The target is a response regulatory domain-containing protein from Actinoplanes.

Target sequence: MHQPTILVVEDDPDILEVTELALKSRGFQTLGASAGADAVDICRTRQGQIDAIVADLSIPGDQSRFTDTVAAEYPNIKIVYATGIPRHIALSTGMVQANAPYLQKPVDADLLASVLRGQLLGTG

Starting binder sequence: SKEKIRAFFESLTREELEEKLRELREKMREAAKEGGGEVYRLLEIIKILKEVLREKREEERERNQ

A model of the two together, with the target as the first chain:
Amino acid sequence: MHQPTILVVEDDPDILEVTELALKSRGFQTLGASAGADAVDICRTRQGQIDAIVADLSIPGDQSRFTDTVAAEYPNIKIVYATGIPRHIALSTGMVQANAPYLQKPVDADLLASVLRGQLLGTG
Amino acid sequence: SKEKIRAFFESLTREELEEKLRELREKMREAAKEGGGEVYRLLEIIKILKEVLREKREEERERNQ
């Protein structure tokens, strides 16, 4: 049985672990990255065989915004934002893909899983 | 409050903080599977502990010079 693979991008190792555990408990496979460059490298190594990314906007040193790179190279990978930055600020400063789901921290695990399942309609 | 939690951690030794961190992480992992707000409370407490722990490690290095 195919389980969707979610790349979780989070620089805090405890938040990363929590997010992966929560998603694994809810039927996802996960990969973790602590930096945007690592996330892009994982996407390239997997040849885009990642169903979705859960992205934090507050990753230090992400001046080129790794989600823009992923969207350009792998447009079929779904992007969900999970961040402490208020949505109106992220939109007004151009930090986010306009139509991507946006979840402000603290992110409920059941909500995150539900949003991901909605983005991946037709995968199973 | 955050100030009270921080003061408590500052009263502990580095070894006591490391043991407390292990305990909190175990609780965090269990809370992560269940969902709800407890995991976020634990994450905030862990963040404060890690800040104090880093400061204690720096103090020990300075004393050993």
């Amino acid at each position: 049985m195919h389980q969707p693979t979610i790349l979780v991008v989070e620089d805090d190792p405890d938040i990363l672990e929590v997010t992966e555990l929560a998603l694994k408990s809810r039927g996802f496979q996960t990969l973790g990255a602590s930096a945007g460059a690592d996330a892009v490298d994982i996407c390239r190594t997997r040849q885009g065989q990642i169903d979705a990314i859960v992205a934090d906007l507050s990753i230090p040193g992400d001046q080129s915004r790794f989600t823009d790179t992923v969207a350009a190279e792998y447009p079929n990978i779904k992007i969900v934002y999970a961040t402490g930055i208020p949505r109106h600020i992220a939109l007004s400063t151009g930090m986010v893909q306009a139509n991507a789901p946006y979840l402000q921290k603290p992110v409920d695990a059941d909500l995150l899983a539900s949003v991901l399942r909605g983005q991946l309609l037709g995968t199973g | 409050s955050k100030e009270k939690i921080r003061a408590f951690f500052e009263s502990l030794t580095r070894e006591e903080l490391e043991e407390k961190l292990r305990e909190l992480r175990e609780k965090m992992r269990e809370a992560a599977k269940e969902g709800g707000g407890e995991v976020y409370r634990l994450l905030e407490i862990i963040k404060i502990l890690k800040e104090v722990l880093r400061e204690k490690r720096e103090e020990e290095r300075e004393r050993n010079q």

Every structure and effect on binding described here is a computed prediction, not a measurement.

## Step 1: Positions 39, 40 and 56

Would a binder with Val39Asn, Tyr40Glu and Lys56Arg outcompete the template, the best design so far? In this starting binder, Val39 rests against target Val18, Tyr40 lies against target Pro106 and Val107 and hydrogen-bonds to the latter's backbone, and Lys56 has no lasting contact.

No, it is predicted to lose, and it finds no reliable placement. Polar groups may suit these greasy contacts poorly, though no change is tested alone.

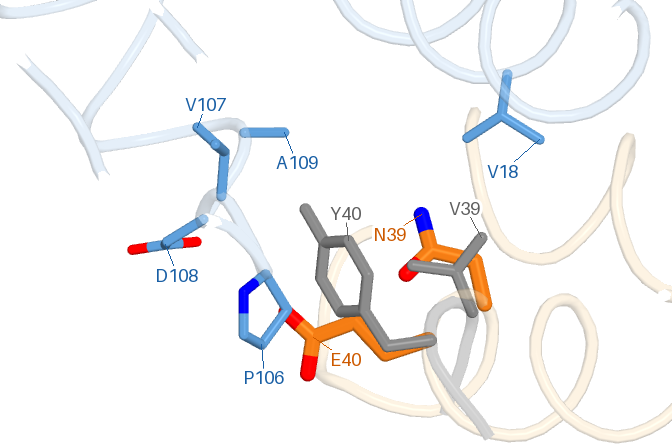
Tyr40Glu and Val39Asn near target Val18 and Pro106 to Ala109, with old side chains gray, new ones orange and target residues blue. Only one of the repeated predictions is pictured each time, with dashes for its possible hydrogen bonds; the discussion ignores those that don't recur across predictions.

## Step 2: Position 27

Will Lys27Glu let the binder engage the target more strongly? Lys27, in the binder's second helix, makes no consistent contact.

No, less strongly, by the prediction, and the binding arrangement becomes uncertain. Contacts do not explain this, although the charge reversal might disturb the binder's own helix.

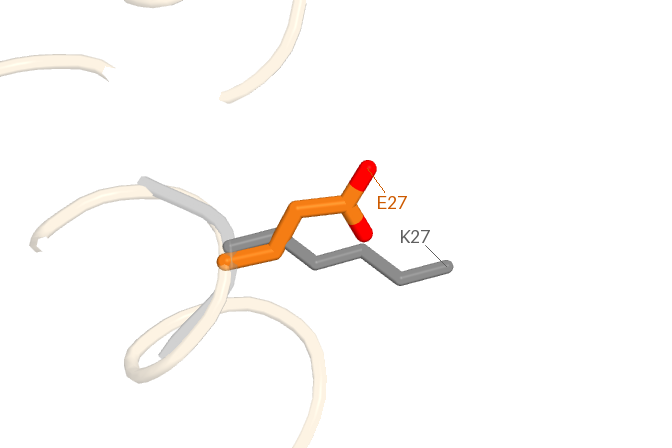
Lys27Glu, with no target residue near enough to show.

## Step 3: Positions 29, 33 and 40

In what direction, if any, would Arg29Lys, Lys33Arg and Tyr40Asn move binding? Arg29 forms a salt bridge with target Glu17 and leans on Leu21, Lys33 grazes target Ser25 and Arg26, and Tyr40 meets target Pro106 and Val107.

Predicted binding moves downward. Lys29 keeps the arginine's contacts, Arg33 brushes target Leu21 and Ser25, and Asn40 reaches only Pro106. Losing Val107 with little in return may be the cost.

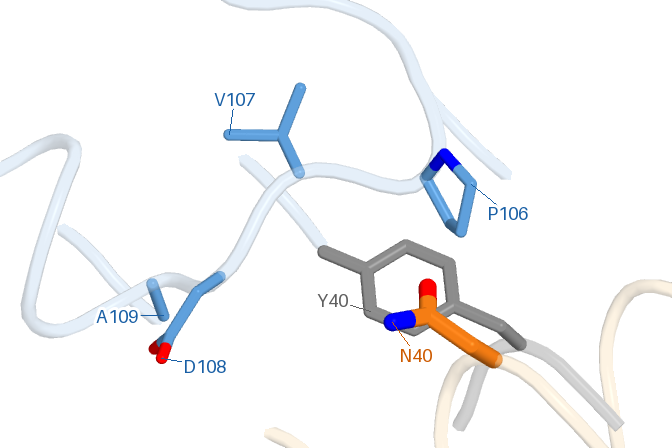
Tyr40Asn beside target Pro106, Val107, Asp108 and Ala109.

## Step 4: Positions 35, 36 and 43

Should a variant with Gly35Glu, Gly36Gln and Leu43Asn bind worse than the template? Both glycines sit in a binder loop, where only Gly35 skims the target, at Arg26. Leu43, in the third helix, presses against target Asp14 and Ile15.

Yes, it is expected to bind far worse, with no dependable docking. Asparagine removes a hydrophobic contact surface, and the loop may need glycine's flexibility. Either could be responsible.

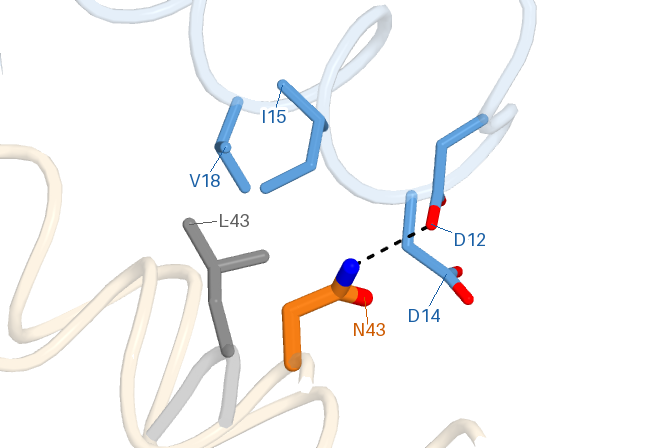
Leu43Asn among target Asp12, Asp14, Ile15 and Val18.

## Step 5: Positions 3, 33 and 40

What is the expected outcome of Glu3Ala, Lys33Pro and Tyr40Gln? Glu3 has no regular target partner, Lys33 only grazes target Ser25 and Arg26, and Tyr40 contacts target Pro106 and Val107.

Binding is likely much improved, and this variant becomes the template. Pro33 makes backbone hydrogen bonds to target Ser25 and Arg26, and binder Glu34 gains one to Arg26. Gln40 keeps only Pro106, so the Val107 contact appears dispensable here, and Ala3 remains uninvolved. Proline may shape the end of the second helix for these bonds, but the three changes share the credit.

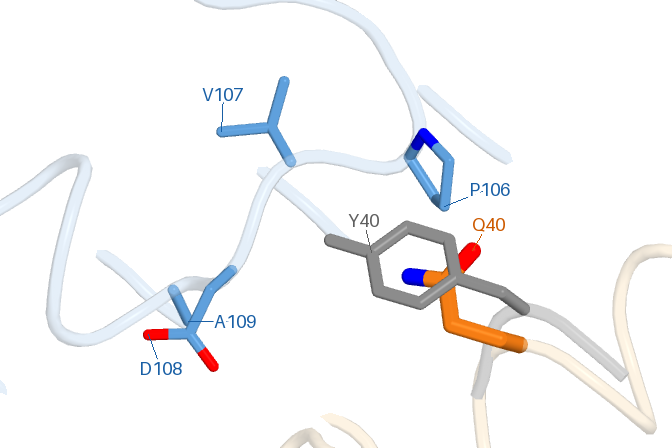
Tyr40Gln next to target Pro106, Val107, Asp108 and Ala109.

## Step 6: Position 50

Would the Lys50Arg variant outcompete the template? Lys50, in the third helix, forms salt bridges with target Asp12 and Asp14.

Yes, it is predicted to win, and the change is carried forward. Arg50 keeps both bridges and adds contact with target Pro13, while binder Ile46 now meets Asp14. Arginine's broad, flat charged group probably spans the two aspartates better.

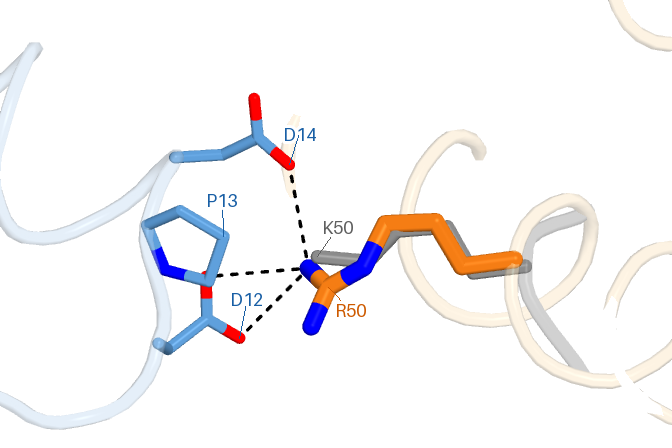
Lys50Arg with target Asp12, Pro13 and Asp14.

## Step 7: Positions 4, 37 and 54

Will Lys4Met, Gly37Glu and Arg54Glu let the binder engage the target more strongly? None of these positions, one in the first helix and two in the third, touches it consistently.

Yes, more strongly in the model, and all three join the template. The new residues make no lasting contacts either, so any reason is indirect. Replacing glycine might, for example, steady the third helix.

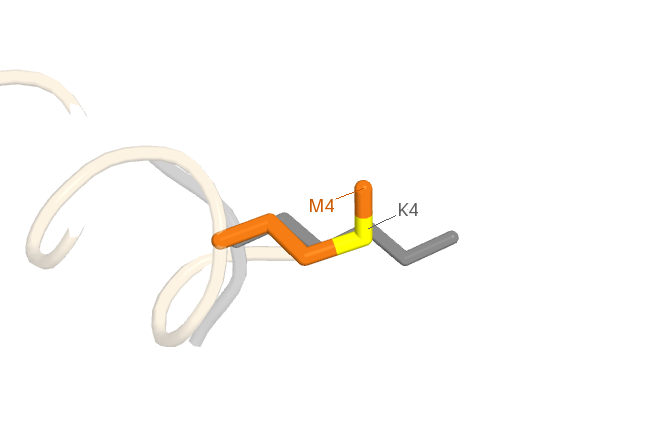
Lys4Met, with no target residue in drawing range.

## Step 8: Position 60

Which way, if any, would Glu60Arg move binding? Glu60 lies late in the third helix, without a stable target contact.

Predicted binding stays about where it is, and the template keeps Glu60. Arginine finds no partner either, which probably explains why the charge matters little.

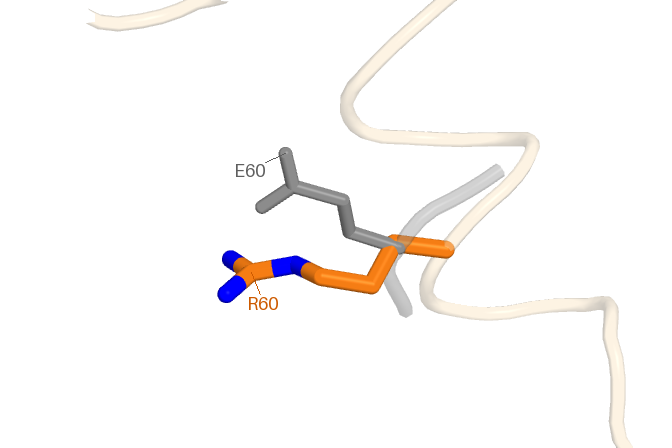
Glu60Arg, with the old binder overlaid on the new pose and no target residue close enough to draw.

## Step 9: Positions 25, 32 and 34

Should Arg25Leu, Ala32Gly and Glu34Gln make binding worse? Arg25 pairs with target Asp14, Ala32 nestles against target Val18 and Leu21, and Glu34 lightly touches target Arg26.

Yes, far worse in the prediction, and no clear bound arrangement emerges. Leucine cannot form the salt bridge, while glycine gives up a methyl group and tends to loosen helices. Their separate costs are unknown.

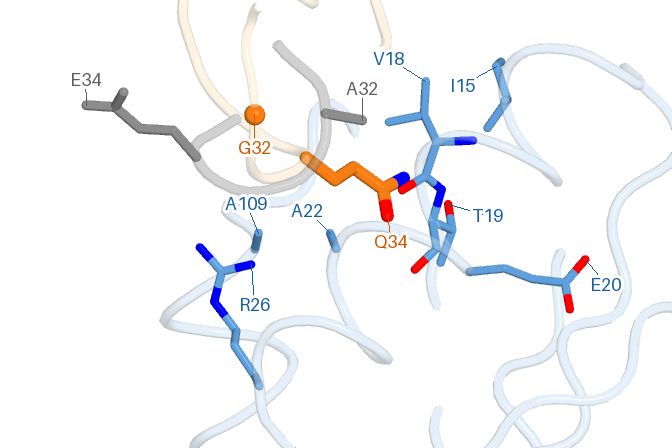
Ala32Gly and Glu34Gln overlaid on the earlier design's pose, near target residues including Val18, Ala22 and Arg26.

## Step 10: Positions 28, 38 and 62

What outcome is expected from Met28Lys, Glu38Lys and Glu62Leu? Met28 lies across target Asp14 and Val18, while neither glutamate holds a target contact.

Binding is likely severely impaired, and the variant cannot be placed with confidence. Burying a charge beside Val18 is a plausible cause, though the other changes may contribute.

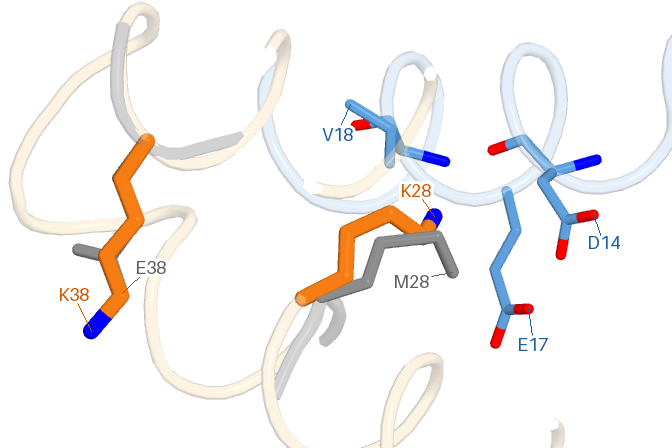
Met28Lys and Glu38Lys overlaid on the earlier design's pose, with target Asp14, Glu17 and Val18.

## Step 11: Positions 13, 39 and 45

Would a variant with Thr13Ser, Val39Leu and Ile45Asp outcompete the template? Of the three, only Val39 steadily touches the target, at Val18.

Plausibly not; they look evenly matched in the prediction, and the template stands. Leu39 still meets Val18, and Ser13 and Asp45 stay uninvolved, but binder Leu43 loses target Ile15 and Val18. The larger Leu39 may make up for the packing that is lost.

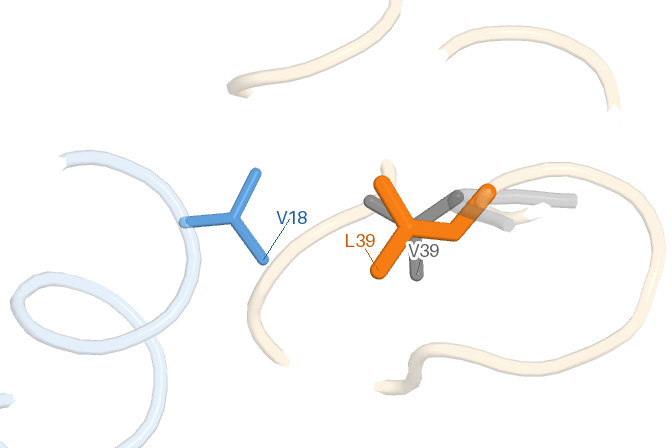
Val39Leu against target Val18.

## Step 12: Position 13

Will Thr13Ser alone let the binder engage the target more strongly? Thr13 sits in a binder loop with no persistent target contact.

No, about as strongly, according to the model, so threonine stays. Serine also lacks a partner and keeps a hydroxyl group, so probably little changes.

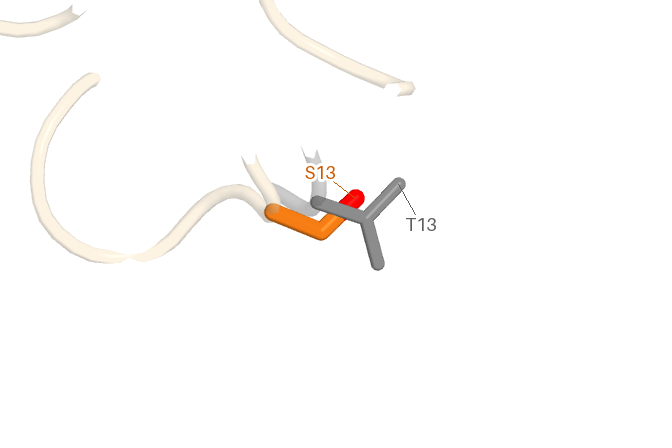
Thr13Ser, too far from the target for any of its residues to appear.

## Step 13: Position 43

In what direction, if any, would Leu43Met move binding? Leu43 fits against target Asp14, Ile15 and Val18.

Sharply downward, the prediction says. Met43 touches the same three residues, but binder Ile46 loses target Asp14. That small difference hardly explains the drop. Leucine's branched shape may fit better than a longer, more flexible chain.

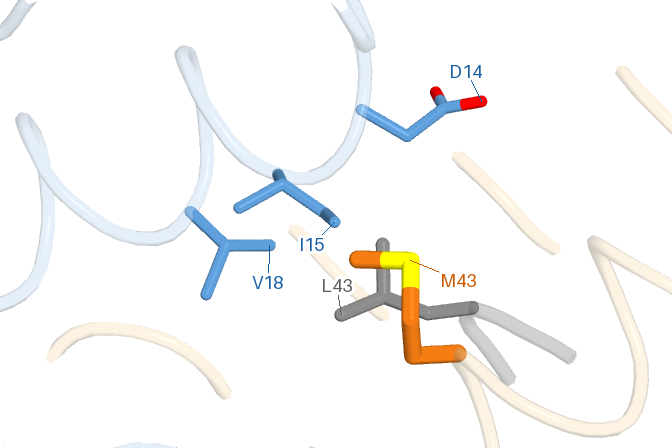
Leu43Met facing target Asp14, Ile15 and Val18.

## Step 14: Positions 28, 40 and 46

Should the variant with Met28Phe, Gln40Met and Ile46Tyr bind worse than the template? Met28 covers target Asp14 and Val18, Gln40 meets target Pro106, and Ile46 also borders Asp14.

Yes, it is predicted to bind far worse, without a trustworthy bound position. Two aromatic rings may crowd the area around Asp14, though neither is tested separately.

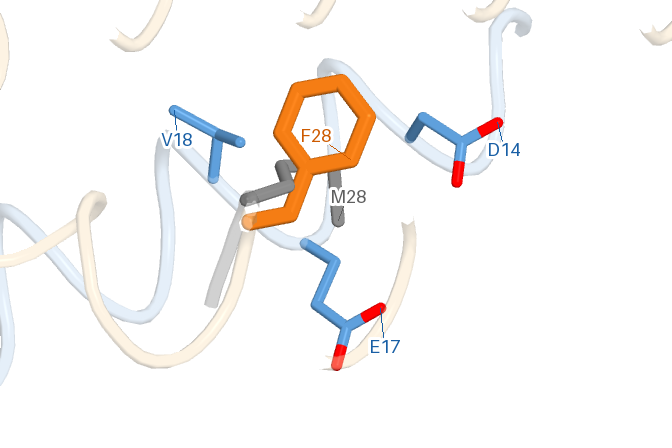
Met28Phe overlaid on the earlier design's pose, beside target Asp14, Glu17 and Val18.

## Step 15: Position 25

What is the expected outcome of Arg25Tyr? Arg25, in the second helix, makes a salt bridge to target Asp14.

Binding is likely greatly impaired, and the model no longer settles on a placement. This lone change suggests that the position needs a positive charge for Asp14, which would also fit the result with leucine in step 9.

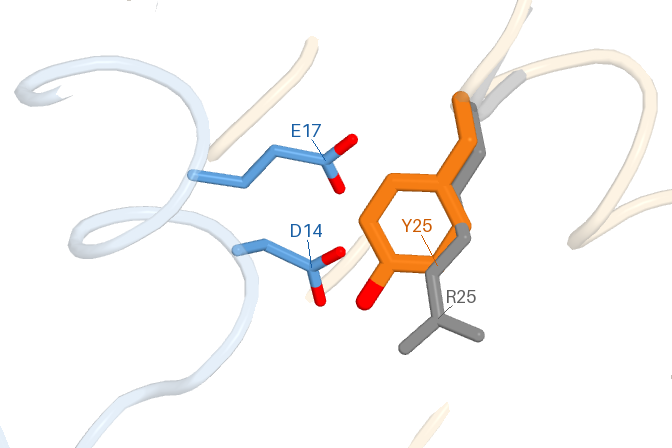
Arg25Tyr overlaid on the earlier design's pose, near target Asp14 and Glu17.

## Step 16: Positions 28, 32 and 50

Would Met28Ile, Ala32Gly and Arg50Lys together outcompete the template? Met28 contacts target Asp14 and Val18, Ala32 contacts target Val18 and Leu21, and Arg50 bridges target Asp12 and Asp14 while touching Pro13.

No, the variant is predicted to lose heavily, with its docking left uncertain. Lys50 undoes the gain of step 6, but earlier designs dock with it, so altered packing around Val18 probably adds to the loss.

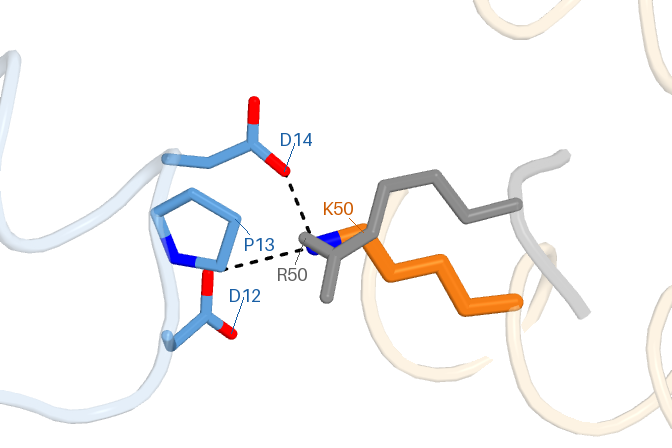
Arg50Lys by target Asp12, Pro13 and Asp14.

## Step 17: Positions 25, 29 and 50

Will Arg25Asn, Arg29Lys and Arg50Met let the binder engage the target more strongly? These arginines form salt bridges with target Asp14, Glu17, and both Asp12 and Asp14, respectively.

No, much less strongly in the model, which finds no convincing complex. Lys29 keeps its bridge in step 3, so removing both positive partners of Asp14 is the likelier cause.

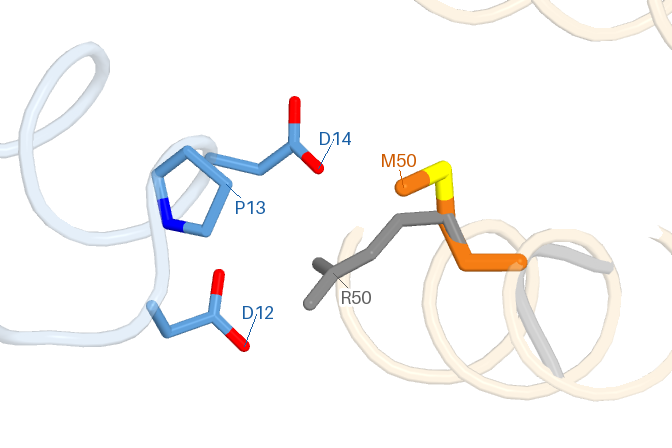
Arg50Met overlaid on the earlier design's pose, with target Asp12, Pro13 and Asp14.

## Step 18: Positions 34, 40 and 46

Which way, if any, would Glu34Gln, Gln40Leu and Ile46Leu move binding? Glu34 brushes target Arg26, Gln40 meets target Pro106, and Ile46 meets target Asp14.

Predicted binding moves downward, so the template stays. Each new residue keeps the same partner, leaving the loss unexplained by contacts. Finer differences in shape or charge may matter.

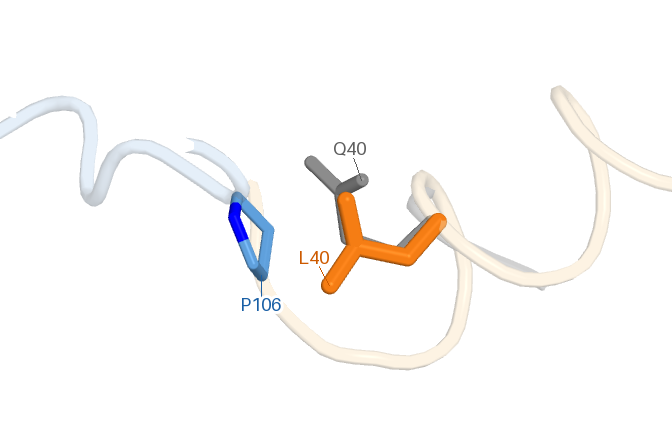
Gln40Leu against target Pro106.

## What does this target want from a binder?

The best design comes from step 7 and carries Glu3Ala, Lys4Met, Lys33Pro, Gly37Glu, Tyr40Gln, Lys50Arg and Arg54Glu. It is predicted to bind far better than the starting binder, with a confidently modelled interface.

Final binder sequence: SKAMIRAFFESLTREELEEKLRELREKMREAAPEGGEEVQRLLEIIKILREVLEEKREEERERNQ

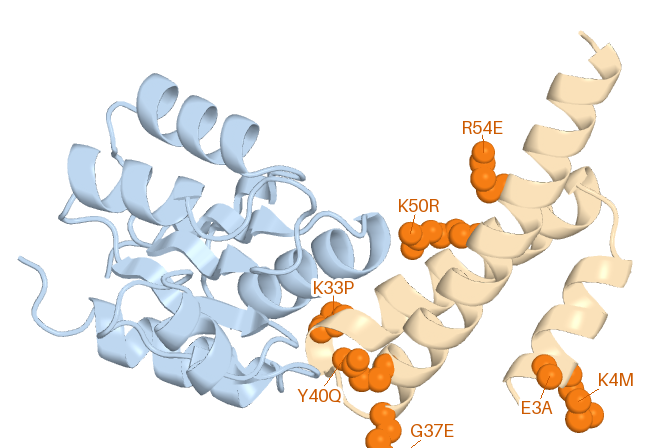
The final complex, with the target pale blue, the binder pale orange and side chains that differ from the start as orange spheres.

The predictions favor positive side chains facing the target's acidic patch: Arg25 for Asp14, Arg29 for Glu17, and arginine over lysine at position 50 for Asp12 and Asp14. Beside these, they favor closely fitting nonpolar residues. Binder Met28, Ala32, Val39 and Leu43 surround target Val18, and Ile46 borders target Asp14. Leucine appears tolerated at position 39. At the edges, the favored combination has Pro33, whose backbone hydrogen-bonds to target Arg26, and Gln40 against target Pro106.

The clearest things to avoid, each predicted to hurt on its own, are tyrosine at binder position 25, methionine at 43 and glutamate at 27, even though position 27 makes no steady contact. Evidence from combined changes also argues against charged or polar groups in the nonpolar cluster, aromatic rings at 28 and 46, and glycine at 32.